# Designing a binder for a bacterial periplasmic heavy metal sensor

How does a small protein grip a helical surface where greasy side chains lie among charged and polar ones? Covering hydrocarbon is generally favorable, but taking water away from a charge is costly unless a partner replaces it. Our target, a bacterial periplasmic heavy metal sensor, poses this problem to an 88-residue minibinder. Every structure here is a computed model, and every outcome is a prediction drawn from such models rather than a measurement.

Target sequence: MGEELKKDRAESKRHMDNLKAELAKDSPDRVRIHEAINKMEAINTLIHLRRIDSLLDLRQLLTPKQREKFKRLGEKREHAMKKEGKKPRR

Starting binder: ERRRRRRERERNAAVLEEAEEEYEEFKREFGEAEEEIEEIIEPPGPGPDPDPFSAEFFMVYYQVKNLAMQLEELEEFIDLYRVIEDDD

The two are predicted to dock like this:
């Protein structure tokens, strides 16, 4: 697991914990709630973008044989998810 | 160039192992979050009916959505690295 990812996940979790603590108060501060949500979502977005960019970079490096195998794995996973009632990823 | 390719294979194998560990951790967390939301919707024992707009429901709902997205991304990531590591 990369150090950057671990750090970002830990920071996102801290904001989630802050949100939880504020929501448990008798008189929650809306400014703090908005701040916690915005910070958490910003970090989650960065993690998502990095992962997607890495995925796209690696897909460009696949040979035709590897690309076909990758496509079959995705189809197999989608089919298995439909049998279990889960929503497949696009 | 064999040295460069060997180092790439070793790096990719380490990345794959880390991704698989992360996937299992997220899968465990997702299952725990699903149980938590089920307890909010149908709480055990006596008490008022759950409020789907309560802070507790919102927190668990948000957690479930975030974990589900990360699991799907990790599944594709793992598939890709397995194809690369599965030398033909």
């Amino acid at each position: 697991m990369g150090e950057e990812l671990k750090k970002d996940r830990a920071e996102s979790k801290r904001h989630m914990d802050n949100l939880k603590a504020e929501l448990a108060k008798d008189s929650p501060d809306r400014v703090r709630i908005h701040e916690a949500i915005n910070k958490m979502e910003a970090i989650n977005t960065l993690i998502h973008l990095r992962r997607i960019d890495s995925l796209l970079d690696l897909r460009q490096l696949l040979t035709p044989k590897q690309r076909e195998k990758f496509k079959r794995l995705g189809e197999k996973r989608e089919h298995a998810m439909k049998k279990e009632g889960k929503k497949p990823r696009r | 160039e064999r040295r460069r390719r060997r180092r790439e294979r070793e790096r990719n194998a380490a990345v794959l192992e880390e991704a698989e560990e992360e996937y299992e951790e997220f899968k465990r967390e997702f299952g725990e979050a699903e149980e938590e939301i089920e307890e909010i919707i149908e709480p055990p024992g006596p008490g008022p009916d759950p409020d789907p707009f309560s802070a507790e429901f919102f927190m668990v709902y948000y957690q479930v959505k975030n974990l589900a997205m990360q699991l799907e991304e990790l599944e594709e990531f793992i598939d890709l690295y397995r194809v690369i590591e599965d030398d033909d």

The starting binder has no reliable placement on the target. Each variant is built from the working design, the best so far, and compared with it.

## 1. D88Y

Q: What does D88Y do at the binder's tail?

A: Predicted binding stays about the same. With either aspartate or tyrosine ending this loop, the binder's placement is uncertain, and we keep the starting sequence.

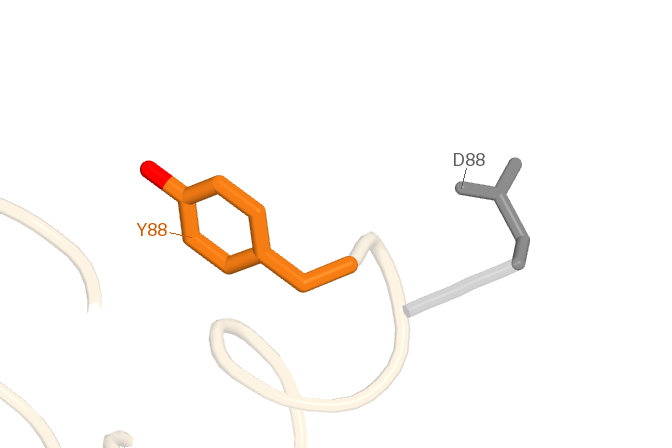
D88Y, with the old binder overlaid on the new pose, shows the old side chain in gray and the new in orange, with no target residue (blue in other close-ups) near enough to draw. Each close-up shows one of several predicted models, with close polar atoms joined by dashes; the description keeps to bonds found in a majority of the models.

## 2. E18V

Q: How does E18V, which removes a charge from the binder's first helix, fare?

A: It makes little difference to predicted binding. Neither version docks convincingly, so there are no contacts to compare, and glutamate stays.

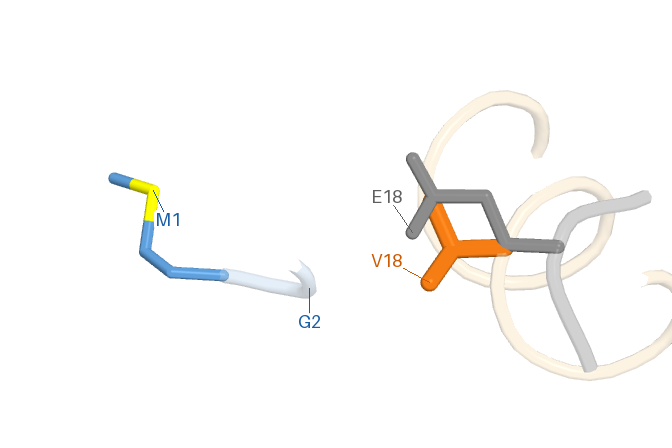
E18V is shown with target M1 and G2.

## 3. E73V, D79N, L80D

Q: What if E73V, D79N and L80D redistribute charge along the second helix?

A: The variant is a poorer predicted binder and is set aside. Its placement remains unresolved, so contacts cannot explain the decline.

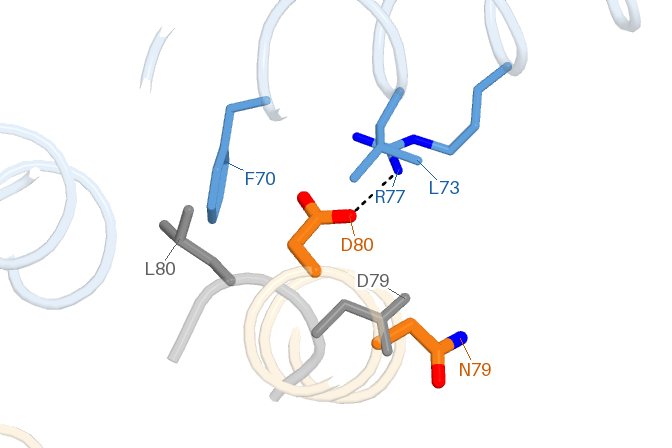
L80D and D79N appear with target F70, L73 and R77, the old binder overlaid on the new pose.

## 4. E73F, E75F, L80E

Q: Suppose that helix gains aromatic rings and loses a leucine, through E73F, E75F and L80E?

A: Binding is predicted to be weaker. Again we have no trustworthy interface to interpret, and nothing is kept.

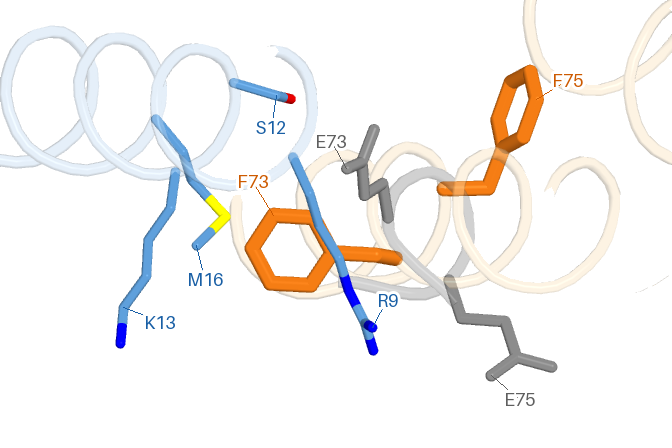
E73F and E75F appear with target R9, S12, K13 and M16, the old binder overlaid on the new pose.

## 5. F26N, E73L, V83D

Q: What follows from changing both helices with F26N, E73L and V83D?

A: We get a poorer predicted binder and discard it. Two hydrophobic side chains turn polar and an acid turns hydrophobic, but without reliable docking the cause is unclear.

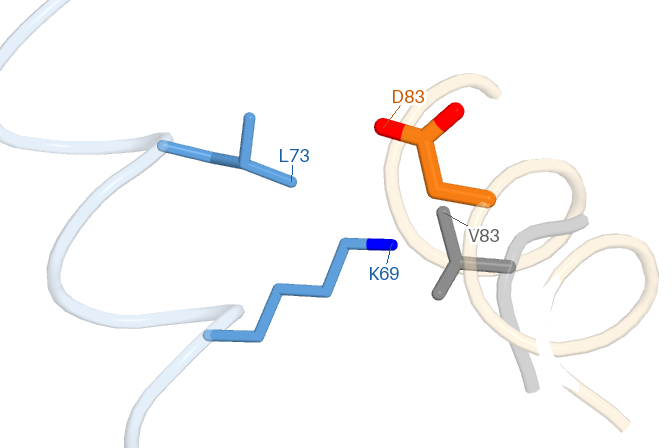
V83D appears with target K69 and L73, the old binder overlaid on the new pose.

## 6. F77L

Q: Does F77L, exchanging one hydrophobic side chain for another in the second helix, matter?

A: Yes, this is a better predicted binder, and it becomes the working design. The binder now takes a definite position, with its L77 against target L55. This lone change earns the credit; leucine plausibly fits where a rigid ring is too bulky.

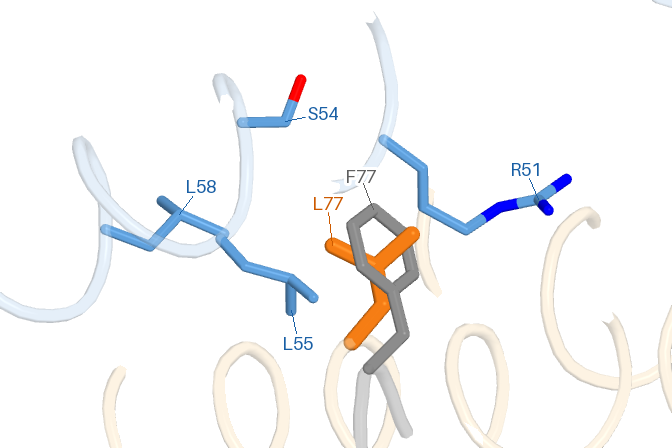
F77L is shown among target R51, S54, L55 and L58.

## 7. E22R, Y62W, E76A

Q: What happens with E22R in the first helix and Y62W and E76A in the second?

A: The variant is predicted to bind more weakly and is dropped. Beforehand, binder E22 touches target L5 and forms a salt bridge with R9, binder Y62 grazes target E41, and binder E76 meets target L55. Afterward the placement is uncertain. Repulsion between the new arginine and target R9 is one possible cause.

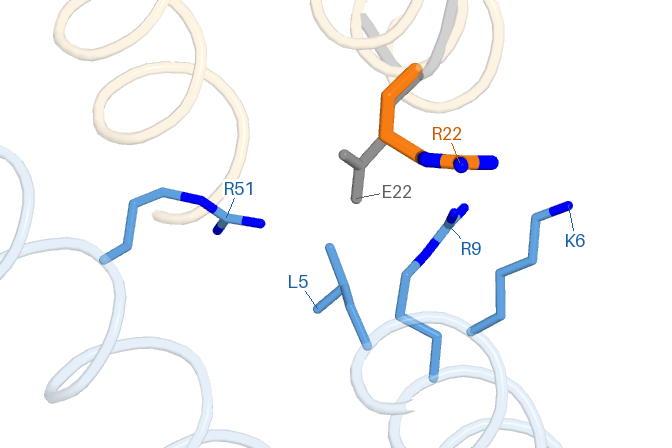
E22R appears with target L5, K6, R9 and R51, the variant overlaid on the earlier pose.

## 8. M59V, E76P, I84L

Q: Where do M59V, E76P and I84L, spread along the second helix, take us?

A: To tighter predicted binding, and all three carry forward. Binder V59 keeps methionine's contacts with target M16 and K20 but gives up L19 and L23. Proline at 76 meets target F70, where glutamate met L55. Binder L84 adds target L61 to its neighbors L58 and L62.

Target R51 also gains a hydrogen bond from binder Q70 and contact with binder L77. Proline usually strains a helix, so a small rearrangement may be involved, but no change is isolated.

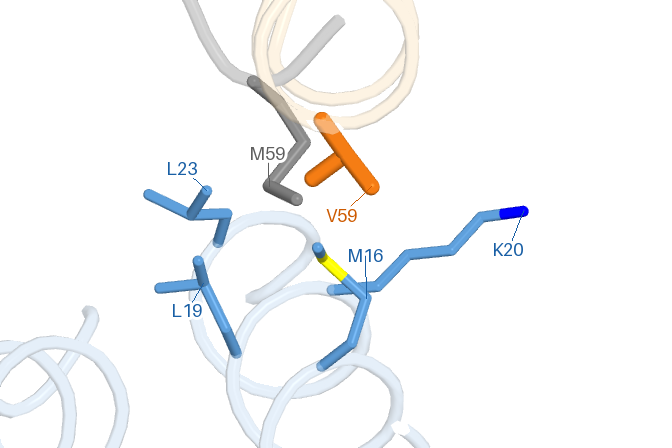
M59V is shown with target M16, L19, K20 and L23.

## 9. Y61R, K65R, Q70N

Q: What should we expect from Y61R, K65R and Q70N in the same helix?

A: A better predicted binder, which becomes the working design. Binder positions 61 and 65 make no lasting target contact before or after. The shorter amide at 70 keeps the hydrogen bond to target R51 and also rests against it. That may mean a closer fit, though the credit belongs to the group.

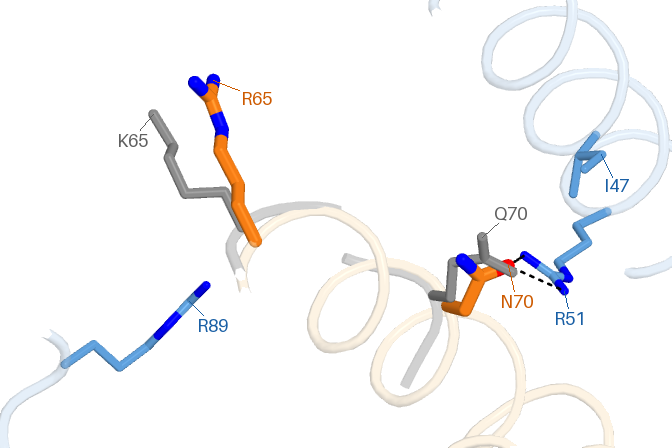
Q70N and K65R are shown with target I47, R51 and R89.

## 10. E18P, E29D, A55M

Q: How do E18P and E29D in the first helix combine with A55M in the second?

A: Predicted binding weakens, and none is kept. Binder position 18 loses its hydrogen bond to the backbone of target G2. Position 29 loses its salt bridge to target R9, perhaps because aspartate is too short. Methionine touches target L23 as alanine did, and new contacts elsewhere with target L19 and R59 apparently do not compensate.

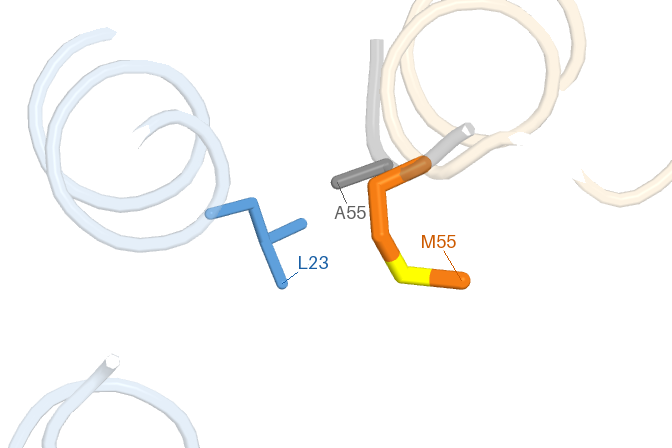
A55M appears with target L23, the old binder overlaid on the new pose.

## 11. E18R, A55E, V64I

Q: What about E18R and A55E at two of those positions, together with V64I?

A: Predicted binding is essentially unchanged, so the working design stands. Arginine touches target G2 without the former hydrogen bond, glutamate still meets target L23, and binder position 64 stays off the interface. Binder R65, N66 and A68 gain contacts with target E41, N44 and R89 respectively, so gains and losses may cancel.

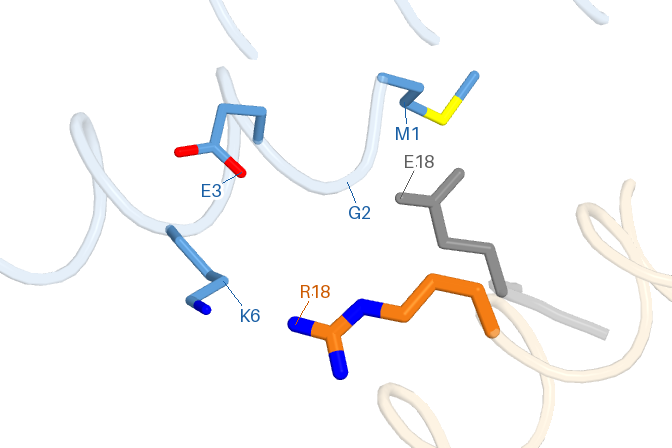
E18R is shown with target M1, G2, E3 and K6.

## 12. E22M, V59D, Y62L

Q: What is the effect of E22M, V59D and Y62L, all at the interface?

A: This is a far poorer predicted binder, and we discard it. In the working design, binder E22 meets target L5, binder V59 meets target K20, and binder Y62 lies against target M16 and M40 while hydrogen bonding to E41. The variant has no dependable placement. Leucine lacks tyrosine's ring and hydroxyl, and aspartate suits helices poorly; either could contribute.

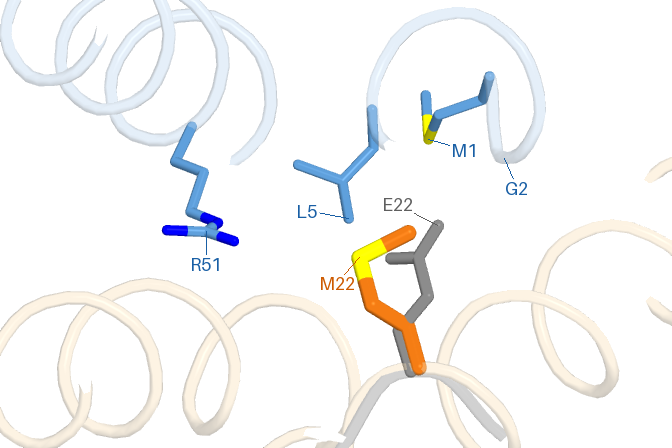
E22M appears with target M1, G2, L5 and R51, the variant overlaid on the earlier pose.

## 13. E18L, E73Y, D79F

Q: What if three acids give way to greasier side chains, in E18L, E73Y and D79F?

A: The variant is expected to bind more weakly and is not kept. Leucine trades the hydrogen bond to target G2 for contact with M1. Tyrosine stays against target H48 and R51 but loses the hydrogen bond and salt bridge there. Phenylalanine touches target F70, L73 and R77 without aspartate's bridge to R77, and binder P76 leaves target F70. Despite contacts gained elsewhere, bulk seems a poor substitute for polar pairing.

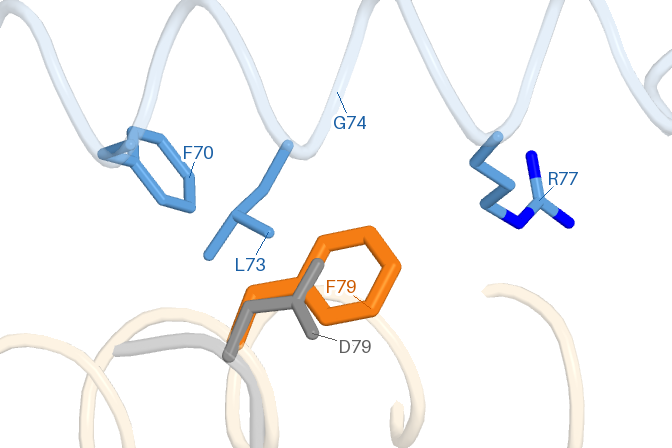
D79F is shown with target F70, L73, G74 and R77.

## 14. I41E, R61T, L80W

Q: How does the binder respond to I41E, R61T and L80W?

A: It is predicted to bind much more weakly, so the working design stays. Binder positions 41 and 61 have no persistent target contact either way. Binder L80 nestles among target L55, L58, L62 and F70; tryptophan loses L55, and binder L84 loses target L58. An oversized ring is the likeliest explanation, though it is not tested alone.

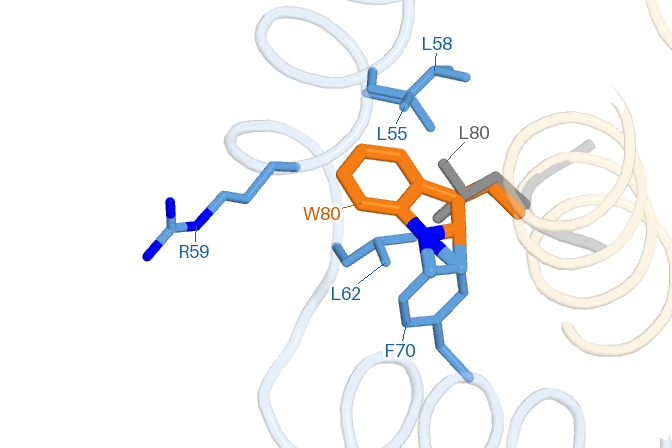
L80W is shown among target L55, L58, R59, L62 and F70.

## 15. E22N, M69Y, E73L

Q: What comes of E22N, M69Y and E73L?

A: A much poorer predicted binder, which we set aside. Binder positions 22 and 69 still touch target L5 and H48 respectively. Leucine at 73 stays against target H48 and R51 but cannot form glutamate's hydrogen bond or salt bridge. That loss may outweigh a new backbone hydrogen bond between binder N70 and target R51.

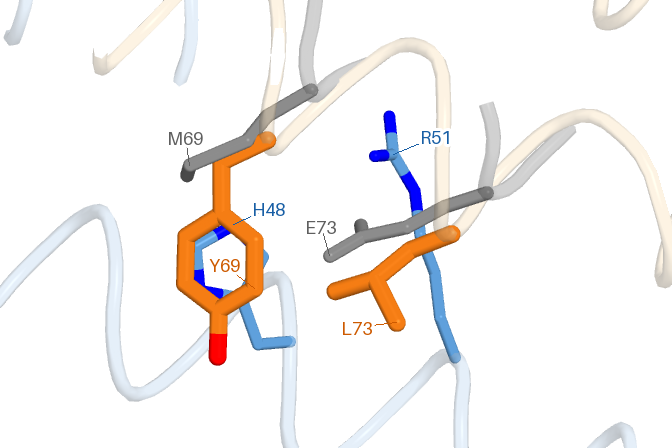
E73L and M69Y are shown with target H48 and R51.

## 16. I41L, L74K, P76A

Q: How do I41L, L74K and P76A play out?

A: Predicted binding is far weaker, and all three are dropped. Binder position 41 remains off the interface. Lysine puts a positive charge beside target R51, where leucine rested, which suggests repulsion. Alanine retains target L55, which proline touches in this comparison, but loses F70. The binder's first helix also sheds contacts with target G2, L5 and R9.

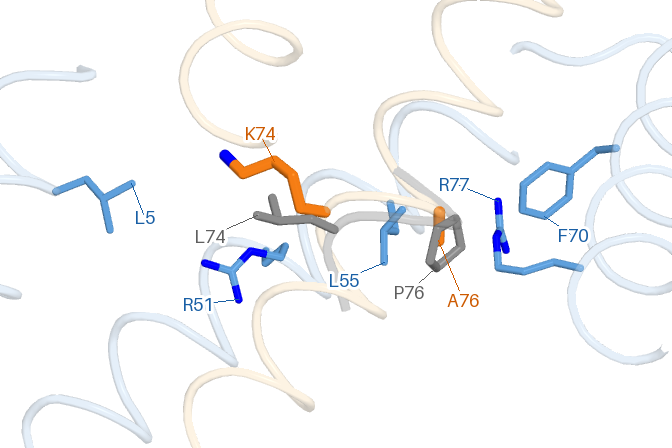
P76A and L74K are shown with target L5, R51, L55, F70 and R77.

## 17. V64Y, M69T, E75Y

Q: What do V64Y, M69T and E75Y do in the second helix?

A: They make a poorer predicted binder and are not retained. Binder position 64 still has no steady partner, and 69 still meets target H48. Tyrosine at 75 touches target R77 without glutamate's salt bridge, a plausible source of the decline.

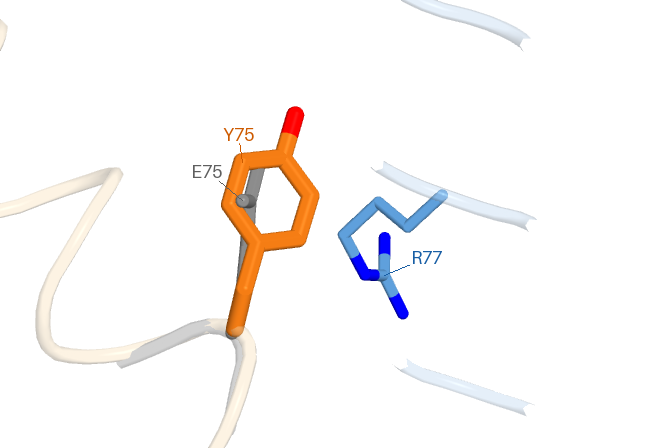
E75Y is shown with target R77.

## 18. I41E, E73Q, V83I

Q: What results from I41E, E73Q and V83I?

A: The variant is predicted to bind more tightly and becomes the working design. Binder position 41 stays out of contact. Glutamine gives up the salt bridge but hydrogen bonds to both target H48 and R51, suggesting that position 73 needs polar bonding more than charge. Isoleucine keeps valine's contacts with target Q66, K69 and F70 and adds L73.

Elsewhere, binder Y62 reaches target L19, binder R65 pairs with target E41, and binder N66 hydrogen bonds to target N44, while binder M69 leaves target H48. No single change can claim the gain.

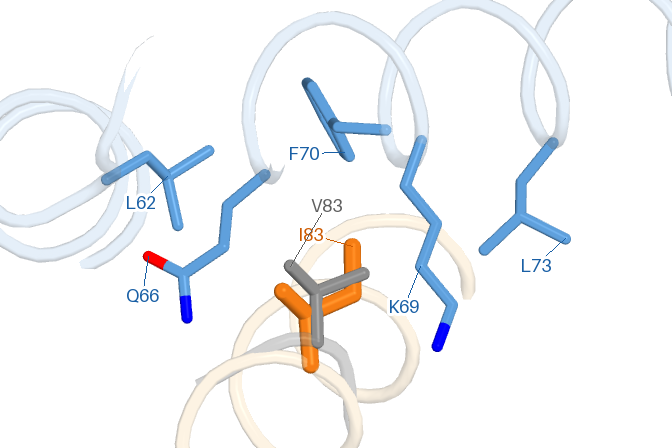
V83I is shown with target L62, Q66, K69, F70 and L73.

## What this target wants

Variant 18 is the best overall, a far better predicted binder than the start, with a confidently modeled interface. It carries I41E, M59V, Y61R, K65R, Q70N, E73Q, E76P, F77L, V83I and I84L.

Final binder: ERRRRRRERERNAAVLEEAEEEYEEFKREFGEAEEEIEEIEEPPGPGPDPDPFSAEFFVVRYQVRNLAMNLEQLEPLIDLYRILEDDD

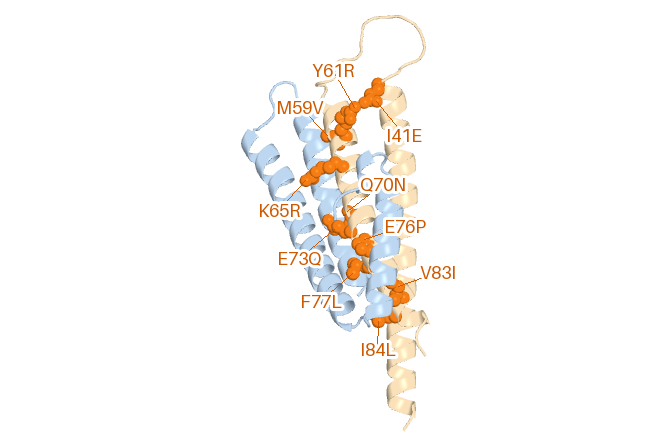
The whole final complex shows the target in pale blue and the binder in pale orange, with side chains that differ from the start as orange spheres.

The predictions favor an interface carried mainly by the binder's second helix. Leucines at 77, 80 and 84 cover the target's hydrophobic patch around L55, L58 and L62, while binder P76 and I83 meet target F70. Further along, binder V59 and Y62 cover target M16, with tyrosine also bonding to target E41. Only leucine at 77 shows its benefit in isolation; the other preferences are inferred from grouped changes.

Around these patches, the models favor polar partners: amides at binder 66, 70 and 73 for target N44, H48 and R51, and arginine at binder 65 for target E41. Acids at binder 75 and 79 pair with target R77, and those at binder 25 and 29 tie the first helix to target R9.

The predictions argue against bulky rings at binder 77 and 80, acids at 59, 80 and 83, and positive charge at 22 or 74, beside target arginines. They also discourage greasy replacements at binder 73, 75 and 79, which can keep touching the target while giving up its hydrogen bonds and salt bridges.